# Mutational analysis of a nanobody designed against thioredoxin

The target was thioredoxin from Carnobacteriaceae.

Target sequence: MKKITKLLTIFSFFLILAACQQNHQVSQAIQEINIEQVDTLPENSIVLFGKASCSACQKAKPILETVLKQENKTMYYLNFDKYTDDKYADKVSDILSTYNFSSVPTVVKIAGNHTAKETLKPSDLKQENITEVFKTFIK

Starting nanobody, numbered sequentially: QVQLVESGGGLVQPGRSLRLSCAASGYNFSNSEVAWYRQAPGKQRELVASIDNDGRTNYADSVKGRFTISRDNGKNTVYLQMNSLKPEDTAVYYCNVGIFNYWGQGTQVTVSS

This is the structural model for those sequences.
Amino acid sequence: MKKITKLLTIFSFFLILAACQQNHQVSQAIQEINIEQVDTLPENSIVLFGKASCSACQKAKPILETVLKQENKTMYYLNFDKYTDDKYADKVSDILSTYNFSSVPTVVKIAGNHTAKETLKPSDLKQENITEVFKTFIK
Amino acid sequence: QVQLVESGGGLVQPGRSLRLSCAASGYNFSNSEVAWYRQAPGKQRELVASIDNDGRTNYADSVKGRFTISRDNGKNTVYLQMNSLKPEDTAVYYCNVGIFNYWGQGTQVTVSS
Repeated sequence: MKKITKLLTIFSFFLILAACQQNHQVSQAIQEINIEQVDTLPENSIVLFGKASCSACQKAKPILETVLKQENKTMYYLNFDKYTDDKYADKVSDILSTYNFSSVPTVVKIAGNHTAKETLKPSDLKQENITEVFKTFIK
Repeated sequence: QVQLVESGGGLVQPGRSLRLSCAASGYNFSNSEVAWYRQAPGKQRELVASIDNDGRTNYADSVKGRFTISRDNGKNTVYLQMNSLKPEDTAVYYCNVGIFNYWGQGTQVTVSS
């Protein structure tokens, strides 16, 4: 009786570990970040600069997410709608200058010196071939 | 205290020209896309023209070839040159920094005989 109880306890422990591992893989194709985190991102990080209220962003983002899931890649997302208070004006301006863009949606691949090494501008993200363009970009 | 101030509107006859200005205080335009929008009575606000930090422009089809957007970063100002004005161009014109949702108070343009 006691030996069977120990075996059931060990078996239950394995199931708990497997469930925890599955949860870490499922939810991270697009990871929203705070504005203060942008300058801490490692080289080759992919960042979508967007606004949740922007119709072009709303059209592009699901397509980009599908490609990321297919390629098993992750992208960061900064939502500028959260940062419209005047206290953020200098920080937003610094981000635009640092990564050399002025409008959304914009996708950036970060260089080791915290600049943009590659960029997809809004015009690139409106094209009918956006899936192919983004697949090439994230490789 | 970020402020955008539009000026240069007025009443003009069809076929004439106006130049609108948008001056900013408390914010440096140089790295931002700036846009002109317009709103006619009873209509939704619509994009007219935009200019990015590299000087690339975009125009609504209804104004293409007649309107020119430009920027002077030294004066922290964006312009809209409006040529060959039509009665359909009658609206309040607004300057916008889209990243922030900053808007001016608008300037009235009326094209009427």

All structures and binding effects described here were predicted by computation, and none was measured experimentally.

## 1. Y27->D, I99->L and F100->R

Together, Y27->D in CDR1 and I99->L and F100->R in CDR3 were predicted to destabilize the complex. Y27 had only grazed the target, whereas I99 had rested against target F80, L96 and S103, and F100 against A89 and V92. The variant could not be placed reliably. Introducing charge beside this largely nonpolar surface may have been costly, but the mutations were not separated.

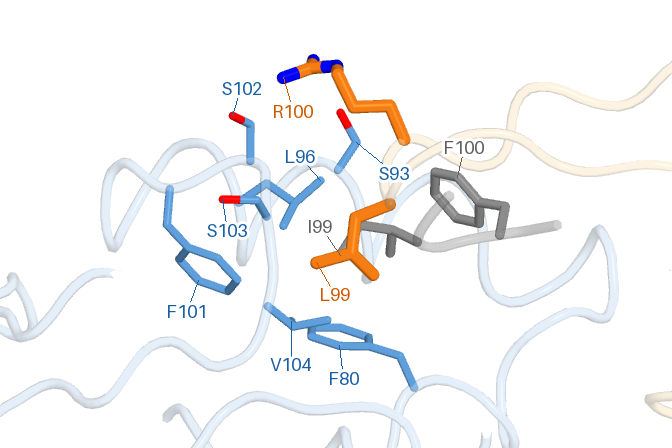
I99->L and F100->R near target F80, L96 and S103, with old side chains gray, new ones orange and target residues blue. In every panel, a dashed line is a polar contact in that particular model; a bond that most other predictions lack is treated as absent in the text.

## 2. G98->P

With G98->P in CDR3, the nanobody scored above the starting sequence and became the working design. The backbone hydrogen bond to target K51 persisted, and binder V2 gained contact with target D86, although I99 lost touch with S103. Proline restricts backbone motion and may have held the loop in a suitable shape.

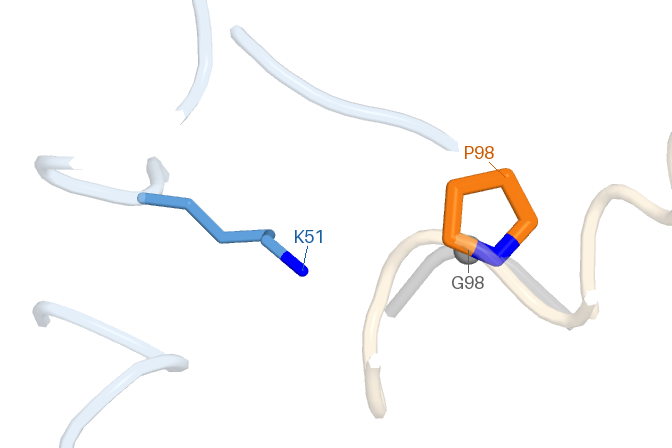
G98->P beside target K51.

## 3. I99->K

The CDR3 mutation I99->K was predicted to diminish binding greatly and was discarded. Isoleucine had nestled against target F80, L96 and V104, while lysine yielded no dependable binding geometry. Burying a charge among hydrophobic side chains probably carried a heavy penalty.

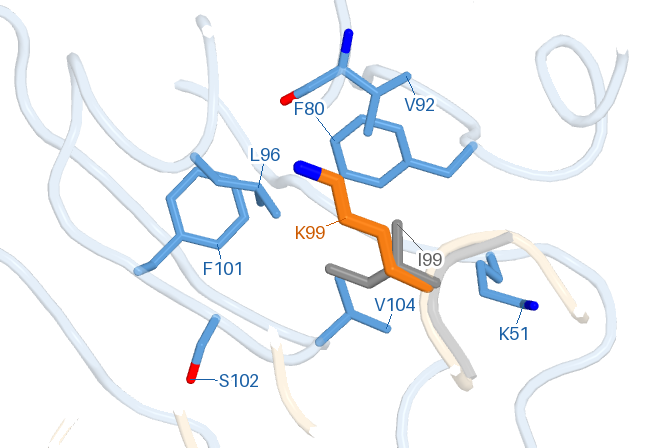
I99->K, overlaid on the earlier pose, near target F80, L96 and V104.

## 4. S32->A

S32->A in CDR1 was expected to help and entered the working design. Serine and alanine both made only glancing contact with target L96 and S102, so the contacts did not explain the gain.

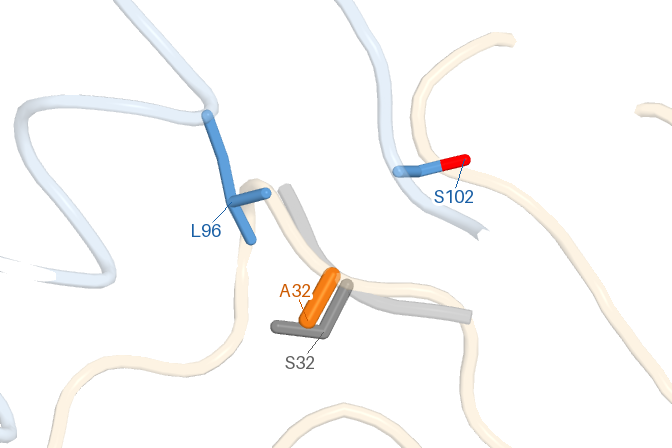
S32->A near target L96 and S102.

## 5. N31->R

The variant carrying N31->R in CDR1 scored below the working design and was dropped. Arginine kept asparagine's packing against S97, on a target helix, and added a hydrogen bond to it. That bond may not have repaid the cost of ordering a long, flexible side chain.

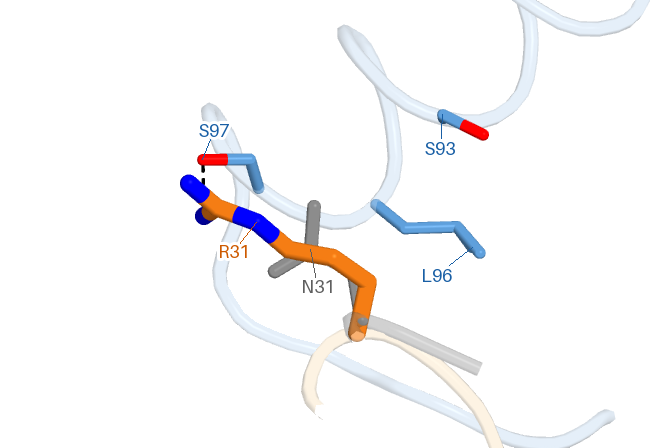
N31->R beside target S93, L96 and S97.

## 6. N101->R

N101->R in CDR3 was predicted to destabilize the complex severely, so asparagine stayed. It had only brushed target K51 and T84. Arginine formed a salt bridge with target D81 and a hydrogen bond with S53, while binder N53 gained one with target N100. However, arginine also brought positive charge close to K51, and this repulsion may have outweighed the additions.

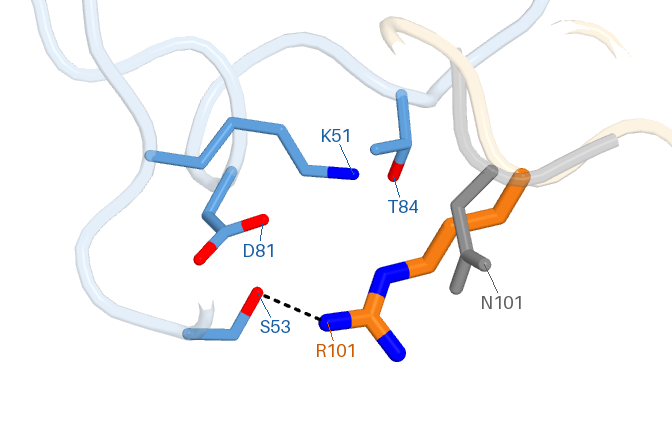
N101->R among target K51, S53, D81 and T84.

## 7. N53->Y

After N53->Y in CDR2, the nanobody was predicted to bind far more weakly, and the mutation was rejected. Asparagine had packed against and hydrogen-bonded to S102 in a target loop. With tyrosine, the binding position became uncertain, suggesting that a bulky ring could not replace the small amide.

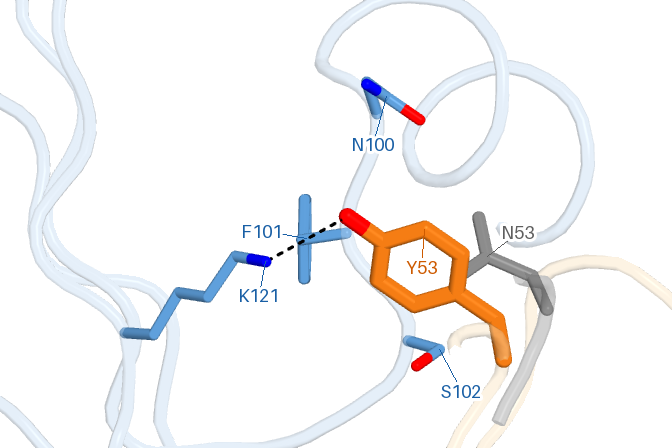
N53->Y near target N100, F101 and S102.

## 8. I99->M

I99->M in CDR3 was expected to hurt and was not retained. Methionine kept contact with target V104 but exchanged F80, L96 and S103 for packing and a backbone hydrogen bond at K51. Binder E33 also lost its backbone pairing with target S102 and its contact with S103, and binder F100 left A89. Hydrophobicity alone seemed insufficient without isoleucine's branched shape.

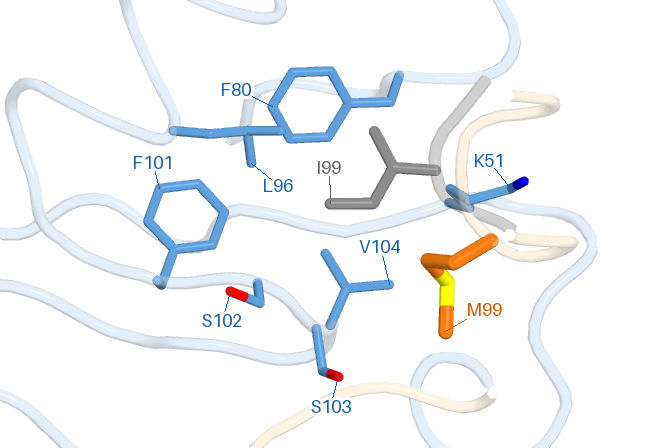
I99->M among target K51, F80, L96 and V104.

## 9. D54->E, F100->W and Y102->R

Combining D54->E in CDR2 with F100->W and Y102->R in CDR3 was predicted to boost binding, and all were carried forward. D54 by then lacked a stable contact, whereas the longer glutamate formed a salt bridge with target K121. Tryptophan preserved phenylalanine's packing on target A89 and V92. Arginine replaced tyrosine's hydrogen bond to target D86 with a salt bridge and also bonded to the T84 backbone. Elsewhere, the backbone of binder N28 engaged target S93. Complementary charges plausibly contributed, but no single mutation could be credited.

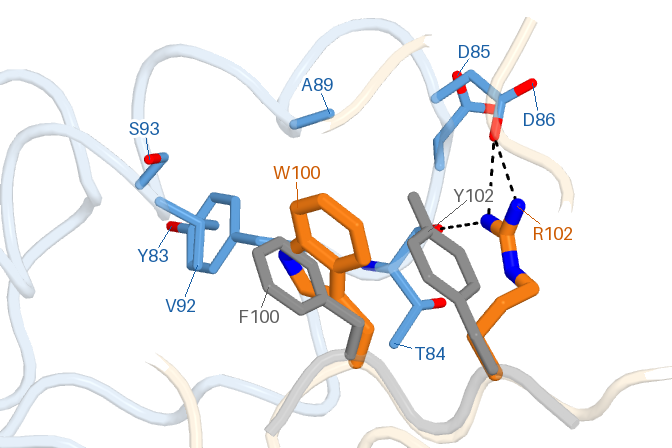
F100->W and Y102->R near target T84, D86, A89 and V92.

## 10. N53->I

N53->I in CDR2 scored far below the working design and was set aside. Asparagine had hydrogen-bonded to target S102, which isoleucine's side chain cannot do, and no credible arrangement emerged. Together with the tyrosine result, this suggested a need for a compact polar residue.

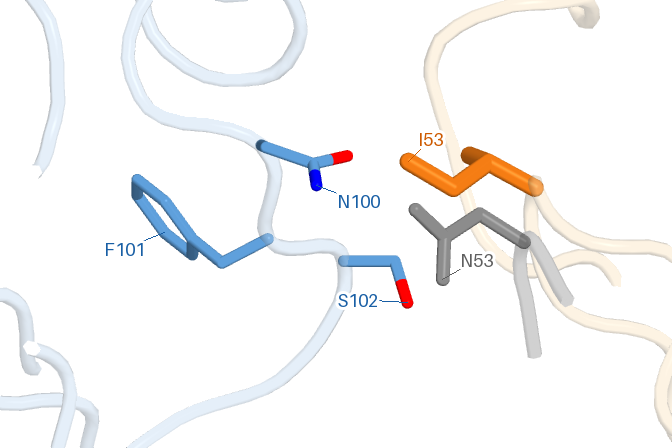
N53->I near target N100, F101 and S102.

## 11. I99->T

A large loss of binding was predicted for I99->T in CDR3, leaving the working design unchanged. Isoleucine's contacts with target F80, L96 and V104 gave way to packing on S103 alone. Threonine is similarly branched but was probably too small and polar for the hydrophobic patch.

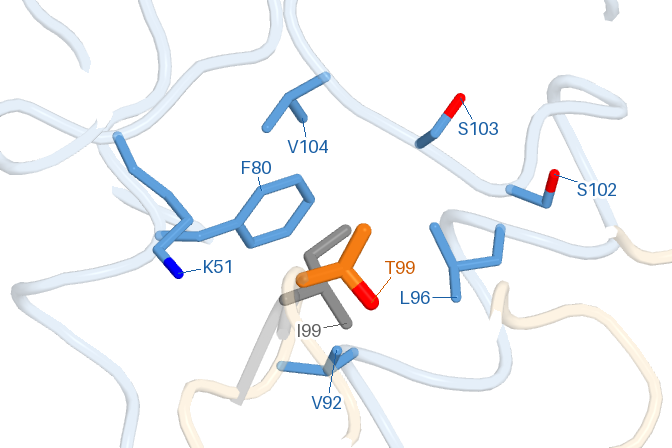
I99->T near target F80, L96, S103 and V104.

## 12. Y27->T

Y27->T in CDR1 was predicted to stabilize the complex substantially and was adopted. Tyrosine had simply leaned on A89 in a target helix. Threonine kept that contact and hydrogen-bonded to both the A89 backbone and D90, while binder E33 gained a bond to target S103. The shorter side chain apparently placed its hydroxyl where the helix offered partners.

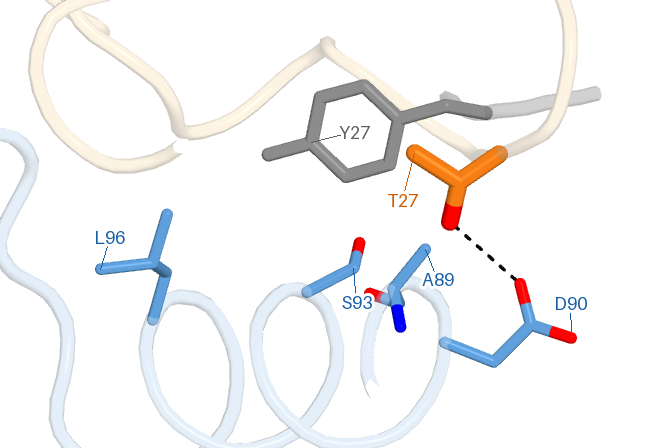
Y27->T beside target A89 and D90.

## 13. N28->V

N28->V in CDR1 left predicted binding essentially unchanged, and asparagine was kept. Both residues bonded to target S93 through their backbone, which probably explained the tolerance. Binder N53 lost its hydrogen bond to target S102 without an evident net cost.

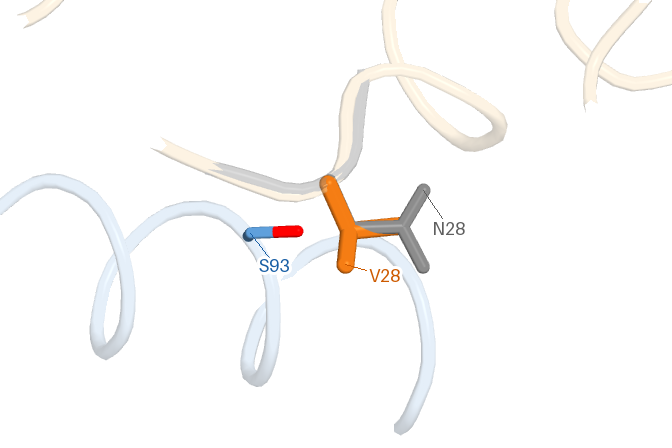
N28->V beside target S93.

## 14. I99->Q

I99->Q in CDR3 was expected to hurt considerably and was not kept. Isoleucine had packed against target F80 and L96, whereas the glutamine variant found no convincing placement. Even an uncharged polar group appeared poorly suited to this patch.

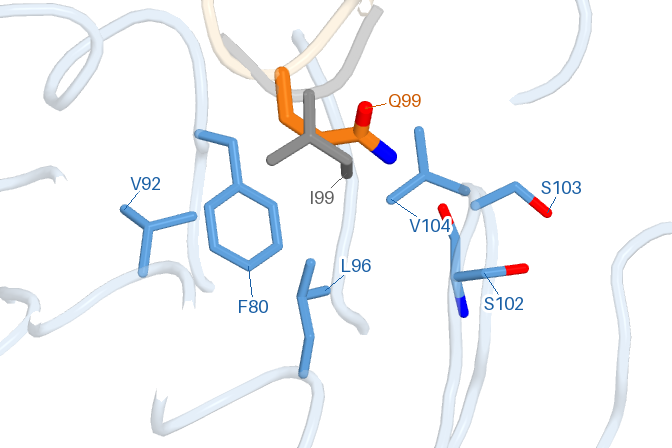
I99->Q, overlaid on the earlier pose, near target F80 and L96.

## 15. N101->Y

With N101->Y in CDR3, the nanobody was predicted to bind more weakly, so the working design stood. By this stage, asparagine hydrogen-bonded to target K51 and D81 and packed on T84. Tyrosine merely skimmed T84. A short, neutral amide, able to both donate and accept hydrogen bonds, seemed to suit these oppositely charged partners better than tyrosine or arginine.

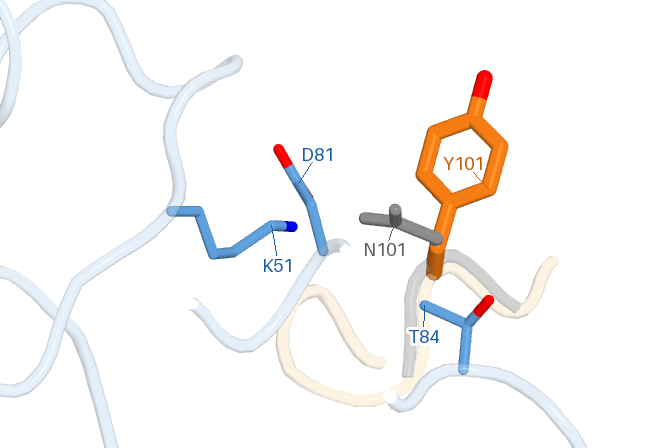
N101->Y near target K51, D81 and T84.

## 16. N31->D

N31->D in CDR1 was predicted to diminish binding sharply and was rejected. Asparagine had lain against target L96 and S97, but the similarly sized aspartate gave no reliable complex. Since arginine had also fared poorly, the site may disfavor either charge.

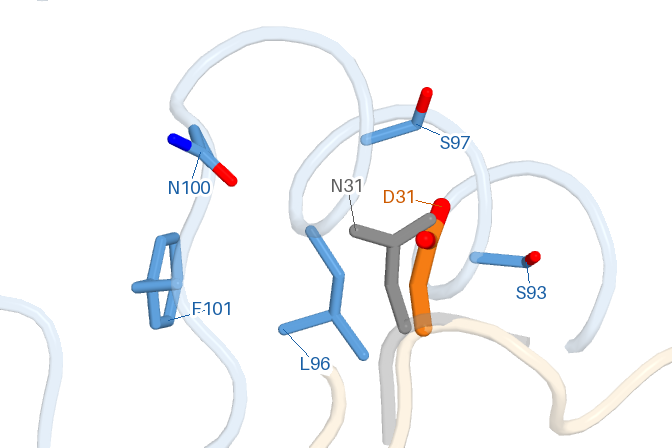
N31->D, overlaid on the earlier pose, near target L96 and S97.

## 17. P98->D, W100->D and N101->Q

The CDR3 combination of P98->D, W100->D and N101->Q scored far below the working design and was discarded. P98 had bonded through its backbone to target K51, W100 had covered A89, V92 and S93, and N101 had engaged K51, D81 and T84. The variant's position could not be established. Lost rigidity, lost aromatic packing or a longer amide could each have contributed.

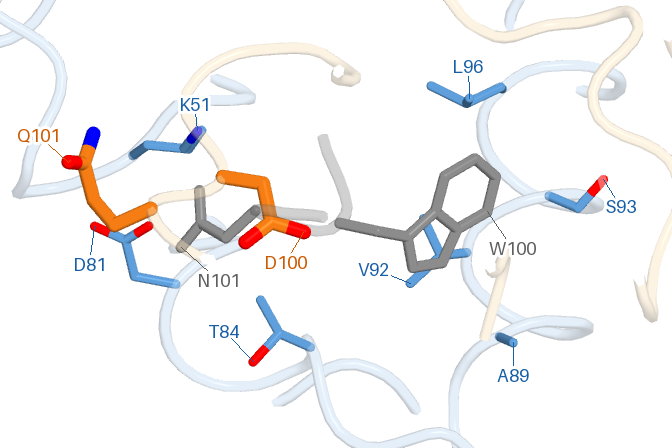
W100->D and N101->Q, overlaid on the earlier pose, near target K51, D81, A89 and V92.

## The final design and the target's preferences

The best design was that of trial 12, carrying Y27->T, S32->A, D54->E, G98->P, F100->W and Y102->R. It was predicted to bind far more tightly than the starting nanobody, with a confidently modelled interface.

Final sequence: QVQLVESGGGLVQPGRSLRLSCAASGTNFSNAEVAWYRQAPGKQRELVASIDNEGRTNYADSVKGRFTISRDNGKNTVYLQMNSLKPEDTAVYYCNVPIWNRWGQGTQVTVSS

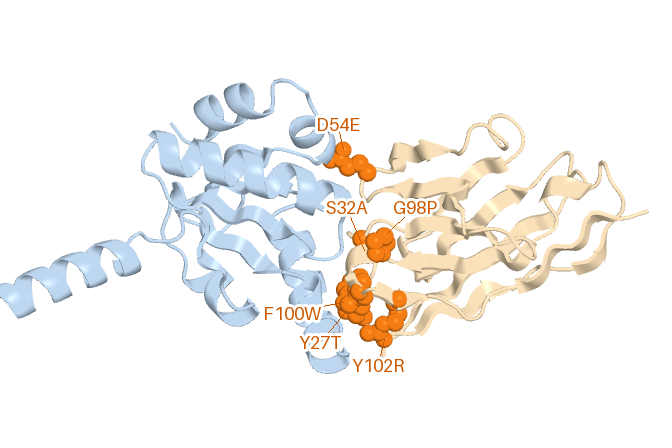
The final complex, with the target pale blue, the nanobody pale orange and mutated side chains as orange spheres.

The predictions favored a hydrophobic center in CDR3, with isoleucine at binder position 99 against target F80 and L96, an aromatic residue at 100 over A89 and V92, and proline at 98 supporting the loop. Around it, they favored compact, neutral polar side chains: T27 for target A89 and D90, N31 for L96 and S97, N53 for N100 and S102, and N101 for K51 and D81. Alanine was preferred to serine at 32, while 28 tolerated valine.

Binder E33 paired with the target loop at S102 and S103, though it was never varied. R102 complemented target D86 but was tested only in combination, as was E54, whose salt bridge to K121 did not persist in the final model.

The predictions argued against polar or charged residues, and even methionine, at binder position 99, charge at 31, bulky or hydrophobic residues at 53, and large side chains at 101. Additional hydrogen bonds or salt bridges did not by themselves ensure tighter predicted binding.